User: The target is a MazG-like nucleotide pyrophosphohydrolase family protein from Rhodococcus.

Target sequence: MTQELTGIELEVPSNAELYQVVLDMAQAAKAGNTSGWLAARYSGLPLEDLAYTCTEMLGILIENNAIREGVHPADMWRRLRTDGVDEFG

Starting nanobody, numbered sequentially: QVQLQESGGGLVQAGGSLRLSCAASAALSSIHIIGWYRQAPGKERAAAAAAARDGTTVAADSVKGRFTISRDNAKNTVYLQMNSLKPEDTAVYYCAADLQAGSSETYWGQGTQVTVSS

The predicted pose of the binder on its target:
């Protein structure tokens, strides 16, 4: 029985841990701080979890910003797909 | 596919309050985002407030602090509490739901009229 994988009990990172690391990565990336980005990227959390969390947070921000501006989320997604390169420049 | 039915609209004096309801034919947990949009005469339809599947909510800056969206998962119903109403809030209010993020298909209710008299 398990063992679990004993020794091999995978630690599933909490959403809070994932969000914190993704924020560190995002701040570093925005600042052009490659070494800070790498330090956060290799902090021990799985890349697939970080990537999913990052894109999840991006989606949340896109849709919340749409509503705050009075725009329907579907229209904001469409606008970003057509004009997004210019907006992220 | 989702059917949405709004209710609770009506005539109210400025400074008053109304509560709109939107009953959904599907579990709210199966809906990515559901919210309230309004169209005033001669204007484009604009978002007022929305609730995401995870329970978070957001309101347009134009109504923040006055409008609050809430949901009752057991009743598959979303509410819009509108306080401190102004004549500028006069519009047809629509409930709308997207089942998936970035979906090209949005499901709309038929709308309920809110009229705020000065």
């Amino acid at each position: 029985m398990t063992q679990e994988l004993t020794g091999i009990e995978l630690e599933v990172p909490s959403n809070a841990e994932l969000y914190q690391v993704v924020l560190d990565m995002a701040q570093a990336a925005k600042a052009g701080n490659t070494s800070g980005w790498l330090a956060a990227r290799y902090s021990g959390l799985p890349l697939e979890d970080l990537a999913y969390t990052c894109t999840e947070m991006l989606g949340i921000l896109i849709e919340n910003n749409a509503i705050r501006e009075g725009v329907h989320p579907a229209d904001m997604w469409r606008r970003l797909r057509t004009d997004g390169v210019d907006e992220f420049g | 596919q989702v059917q949405l039915q709004e209710s609770g609209g009506g005539l109210v004096q400025a400074g008053g309050s109304l509560r709109l309801s939107c009953a959904a034919s599907a579990a709210l947990s199966s809906i990515h985002i559901i919210g309230w949009y309004r169209q005033a005469p001669g204007k484009e339809r604009a978002a007022a407030a929305a609730a995401a599947r995870d329970g978070t909510t957001v309101a347009a800056d134009s109504v923040k602090g006055r409008f609050t969206i809430s949901r009752d998962n057991a009743k598959n119903t979303v509410y819009l509490q509108m306080n401190s109403l102004k004549p500028e809030d006069t519009a047809v209010y629509y409930c709308a739901a997207d089942l998936q993020a970035g979906s090209s298909e949005t499901y709309w209710g038929q709308g309920t009229q809110v009229t705020v008299s000065s």

Reply: All structures and binding outcomes here are computer predictions, not measurements.

User: What does V58H/G102L/S103V do to the binder? Its V58, in CDR2, rests against target N64, I67 and R68. In CDR3, G102 grazes target E63 and W77, and S103 grazes A74.

Reply: Predicted affinity decreases, and the binder has no reliable placement. All three side chains grow, so crowding is possible.

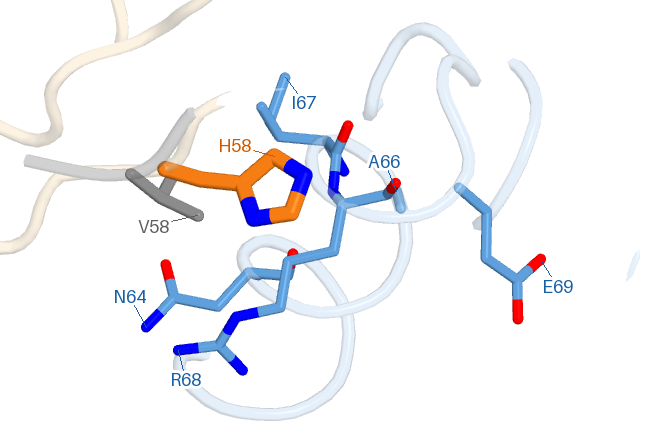
V58H overlaid on the earlier pose near target N64, I67 and R68, with old side chains gray, new ones orange and target residues blue. The close-ups each come from a single predicted structure, whose polar contacts are dashed; the text follows the consensus of the predictions, so the two can differ.

User: And A59W/G102V/T106S? Binder A59, in CDR2, brushes target I67 and R68, G102 grazes E63 and W77, and T106, in CDR3, leans on H72.

Reply: Predicted affinity is lower than for the starting design, with an uncertain pose. Serine lacks a methyl group that may support target H72, though either larger residue could be responsible.

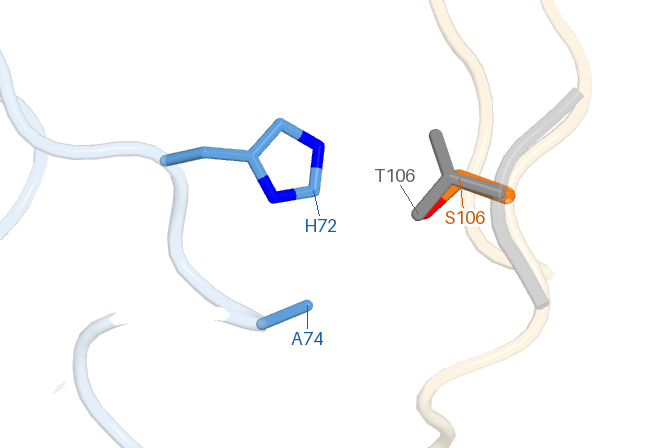
T106S overlaid on the earlier pose near target H72 and A74.

User: What about A50L/V58Y? Both CDR2 residues contact target I67, and V58 also meets N64 and R68.

Reply: Predicted affinity decreases, and no clear binding arrangement emerges. There may be too little room against the target helix for these bulkier residues.

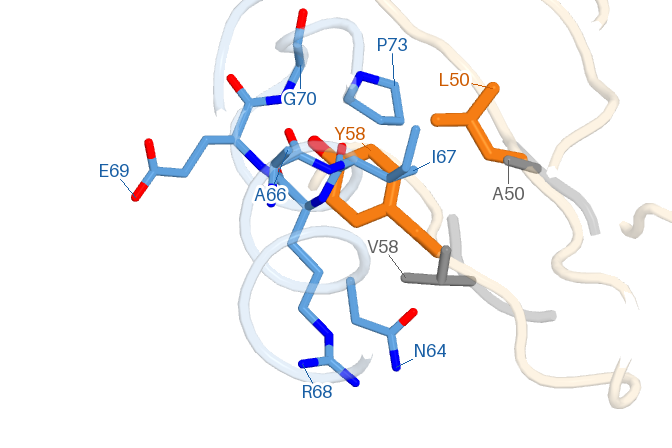
A50L/V58Y overlaid on the earlier pose around target N64, I67 and R68.

User: How does I33M/A101L/T106I fare? Binder I33, in CDR1, skims target E63 and P73, A101 in CDR3 skims E63, and T106 contacts H72.

Reply: This design has lower predicted affinity. Its pose is too uncertain for contacts to explain why.

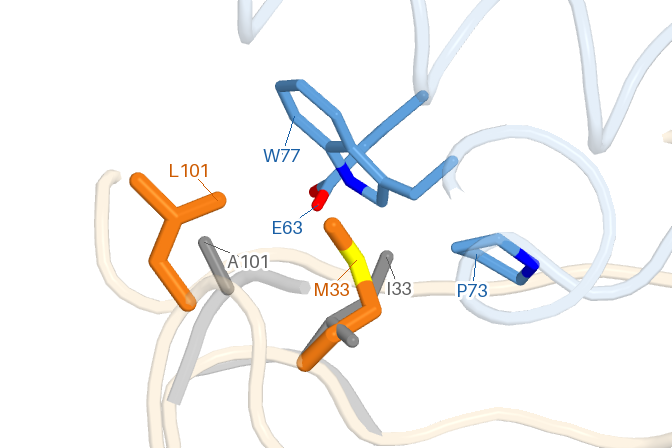
I33M/A101L overlaid on the earlier pose near target E63, P73 and W77.

User: What happens with A50I/S103P? Binder A50 sits against target I67, and S103 lightly touches A74.

Reply: Predicted affinity decreases, with no dependable pose. Isoleucine suits target I67 chemically but may not fit, and proline could distort CDR3.

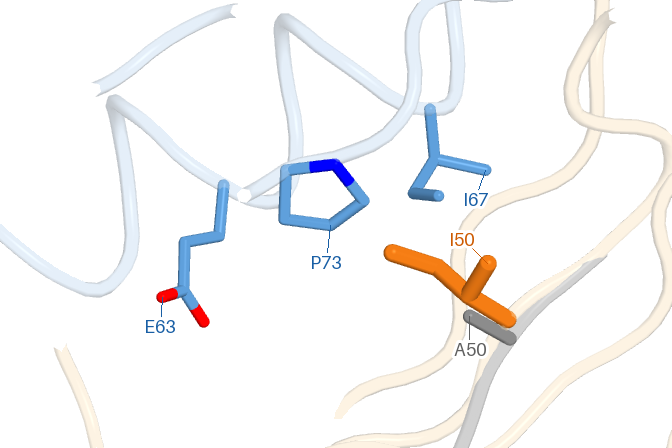
A50I overlaid on the earlier pose near target E63, I67 and P73.

User: And A50E/D98S? Binder A50 contacts target I67, while D98, in CDR3, grazes H72 and A74.

Reply: Predicted affinity is lower, and the placement is doubtful. Glutamate probably adds unwelcome bulk and charge beside the target's nonpolar I67.

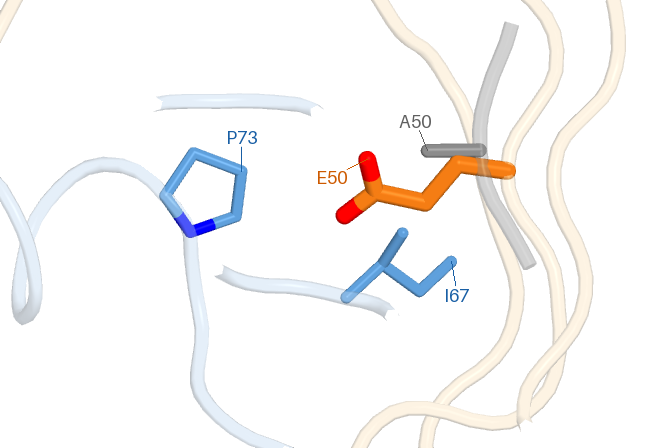
A50E beside target I67 and P73.

User: What about H32Y/A52L/D98E? Binder H32, in CDR1, touches and hydrogen-bonds to target E63. A52, in CDR2, has no consistent contact, and D98 grazes H72 and A74.

Reply: Predicted affinity decreases. Without a trustworthy pose, the three effects cannot be separated.

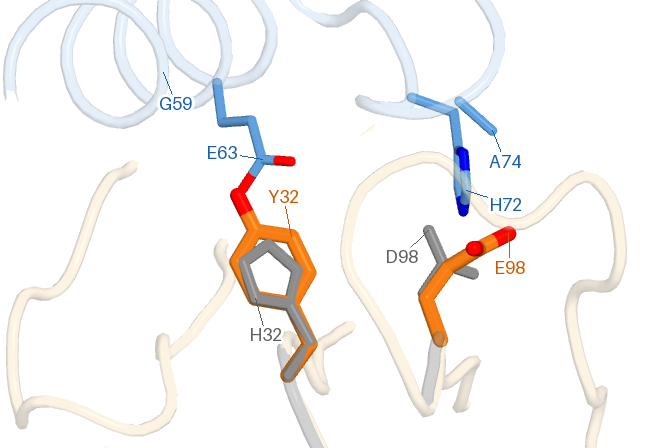
H32Y/D98E overlaid on the earlier pose near target E63, H72 and A74.

User: How about V58M/D98E? Binder V58 lies against target N64, I67 and R68, and D98 brushes H72 and A74.

Reply: The pair gives lower predicted affinity and an unresolved pose. Both residues keep their chemical character but lengthen, suggesting that shape matters at one position or both.

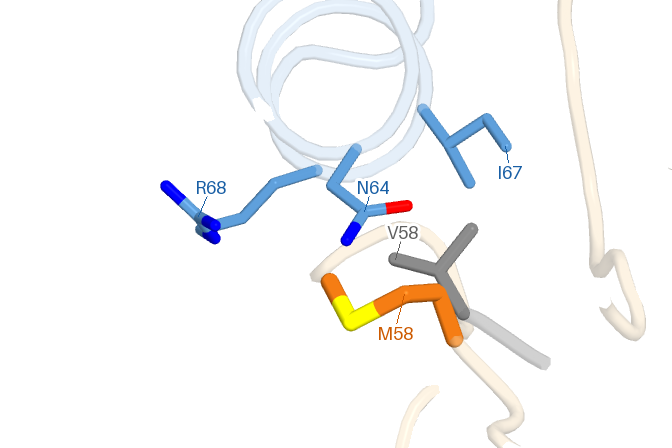
V58M near target N64, I67 and R68.

User: What does H32D/A101D/G102Y do? Binder H32 hydrogen-bonds to target E63, A101 and G102 skim that residue, and G102 also skims W77.

Reply: Predicted affinity decreases, and the binder finds no convincing placement. The new aspartates may repel the target's negatively charged E63. The best design so far is still the starting one.

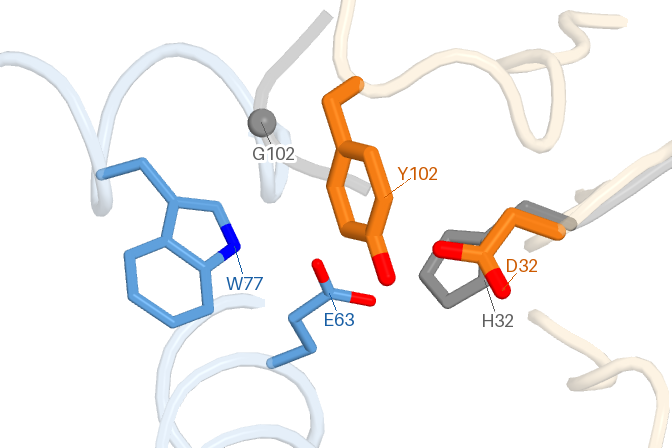
H32D/G102Y near target E63 and W77.

User: And I33L/A52F/A59L? Binder I33 grazes target E63 and P73, A52 has no consistent contact, and A59 brushes I67 and R68.

Reply: Predicted affinity increases, making this the best design so far. Binder L33 settles against target P73 and F52 reaches E63, while L59 still only brushes I67 and R68. Leucine's different branching and the phenylalanine ring plausibly fill empty space, though neither is tested alone.

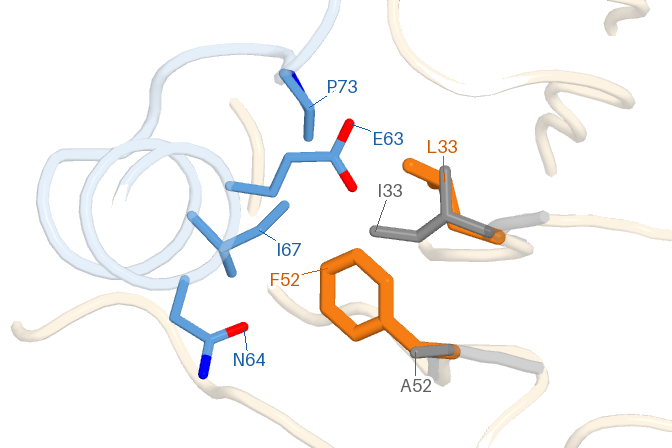
I33L/A52F near target E63, N64, I67 and P73.

User: From that design, what about F52A/V58A/D98E? Binder F52 contacts target E63, V58 now contacts N64 and I67, and D98 now hydrogen-bonds to H72.

Reply: Predicted affinity is much lower, with no reliable pose. The alanines remove nonpolar surface facing the target helix, and the longer glutamate may misalign the hydrogen bond.

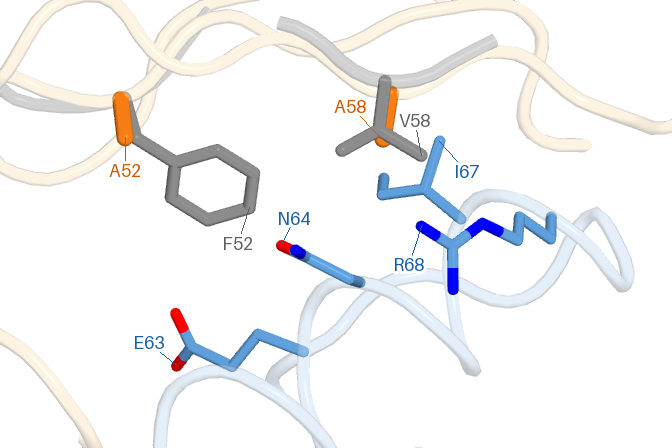
F52A/V58A overlaid on the earlier pose near target E63, N64, I67 and R68.

User: What happens with H32Y/G102P? Binder H32 touches and hydrogen-bonds to target E63, and G102 grazes E63 and W77.

Reply: Predicted affinity is higher, so both substitutions join the best design so far. Binder Y32 keeps both interactions with target E63, P102 makes no consistent contact, and T106 loses its contact with H72. These contacts do not explain the gain, although proline may stiffen CDR3. H32Y also appeared in a design that lost ground, so its companions seem to matter.

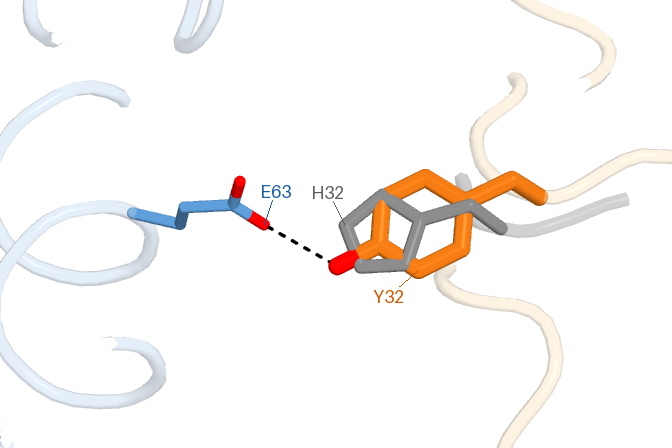
H32Y beside target E63.

User: And L59P/D98N/S103D? Binder L59 brushes target I67 and R68, D98 hydrogen-bonds to H72, and S103 skims A74.

Reply: Predicted affinity increases, and all three carry forward into the best design so far. Their own contacts stay the same, with neutral N98 keeping the hydrogen bond. Elsewhere, binder F52 gains contact with target I67 and P73, and P102 with E63. The benefit may be indirect, through better seating of the loops.

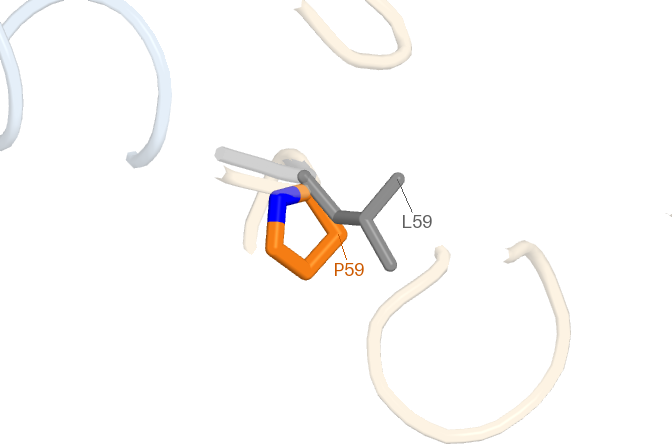
L59P, with no target residue close enough to be drawn.

User: What about F52E/D103S? Binder F52 lies against target E63, I67 and P73, and D103 grazes A74.

Reply: Predicted affinity decreases sharply, and the pose becomes uncertain. Replacing the ring with a negative charge beside target E63 and nonpolar I67 is a likely cause, though D103S may contribute.

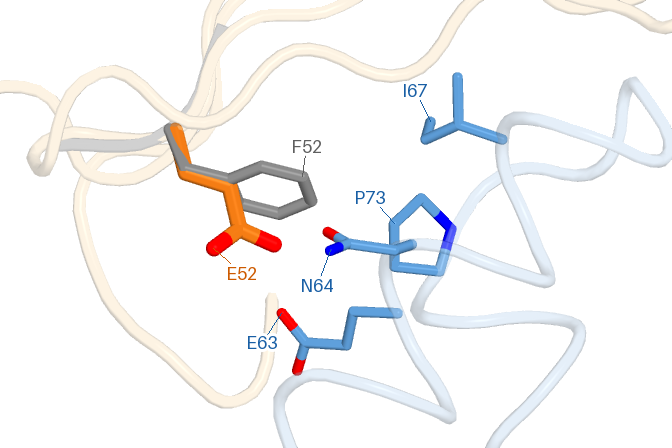
F52E overlaid on the earlier pose near target E63, N64, I67 and P73.

User: How does L33I/F52H do? Both binder residues contact target P73, and F52 also meets E63 and I67.

Reply: Predicted affinity is far lower. Binder H52 hydrogen-bonds to target N64 but loses the phenylalanine's packing, and I33 only skims P73. The new hydrogen bond apparently cannot make up for the lost nonpolar contact.

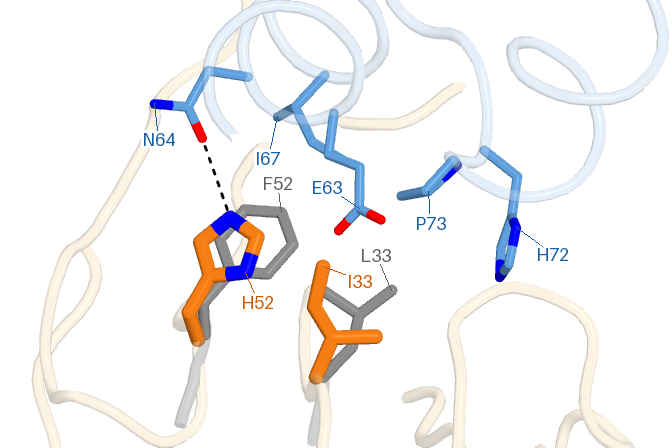
L33I/F52H near target E63, N64, I67 and P73.

User: And P59A/D103S? Binder P59 only brushes target I67 and R68, and D103 only brushes A74.

Reply: There is a large decrease in predicted affinity. Binder A59 still brushes the same residues, S103 has no consistent contact, and F52 loses target P73. One or both original residues may help hold the loops in position despite making little contact themselves.

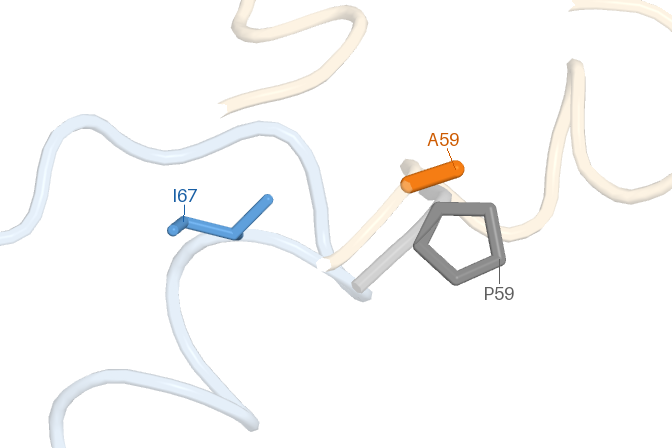
P59A near target I67.

User: What does Y32N/L33P/V58E do? Binder Y32 touches and hydrogen-bonds to target E63, L33 contacts P73, and V58 contacts N64 and I67.

Reply: Predicted affinity is much lower, with no credible pose. Asparagine may not reach target E63, proline may distort CDR1, and glutamate puts charge beside I67.

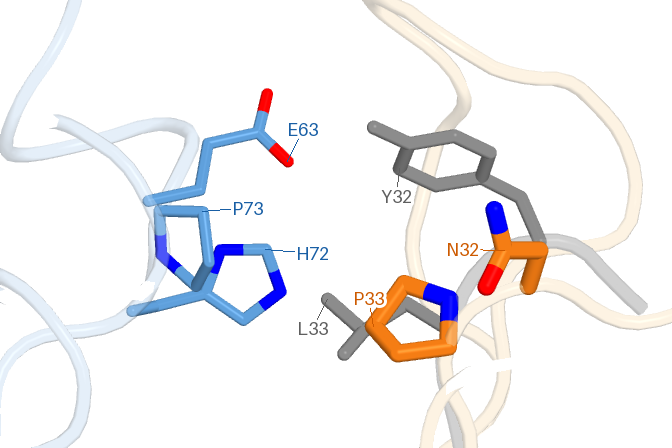
Y32N/L33P overlaid on the earlier pose near target E63, H72 and P73.

User: Which design is best overall, and what does this target want from a binder?

Reply: The best carries H32Y/I33L/A52F/A59P/D98N/G102P/S103D. Its predicted affinity is far higher than the starting design's, with moderate confidence in the modelled interface.

Final sequence: QVQLQESGGGLVQAGGSLRLSCAASAALSSIYLIGWYRQAPGKERAAAAAAFRDGTTVPADSVKGRFTISRDNAKNTVYLQMNSLKPEDTAVYYCAANLQAPDSETYWGQGTQVTVSS

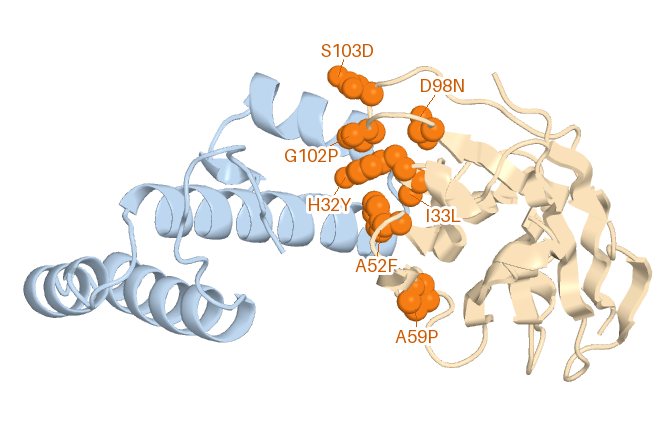
The whole final complex, with the target pale blue, the binder pale orange and side chains that differ from the start as orange spheres.

The predictions favor fitted nonpolar side chains over the target's helical E63, I67, P73 and W77. Binder F52 spans E63, I67 and P73, L33 rests on P73, and P102 ends up against E63, P73 and W77. Compact A50 and V58 suit target I67, since every design that replaces either has lower predicted affinity.

Around this patch, the predictions favor side chains that can hydrogen-bond, with binder Y32 pairing with target E63 and N98 with H72. The framework contributes too: binder Y37 contacts target H72, while A47 and D61 form backbone hydrogen bonds with G70 and R68. Binder P59 and D103 are worth keeping together, possibly for loop shape.

Substitutions always come in groups, so individual roles remain inferences. With that limit, the predictions argue against extra bulk at binder positions 50 and 58, a small or polar residue in place of F52, glutamate at 98, and new negative charge near target E63 or I67.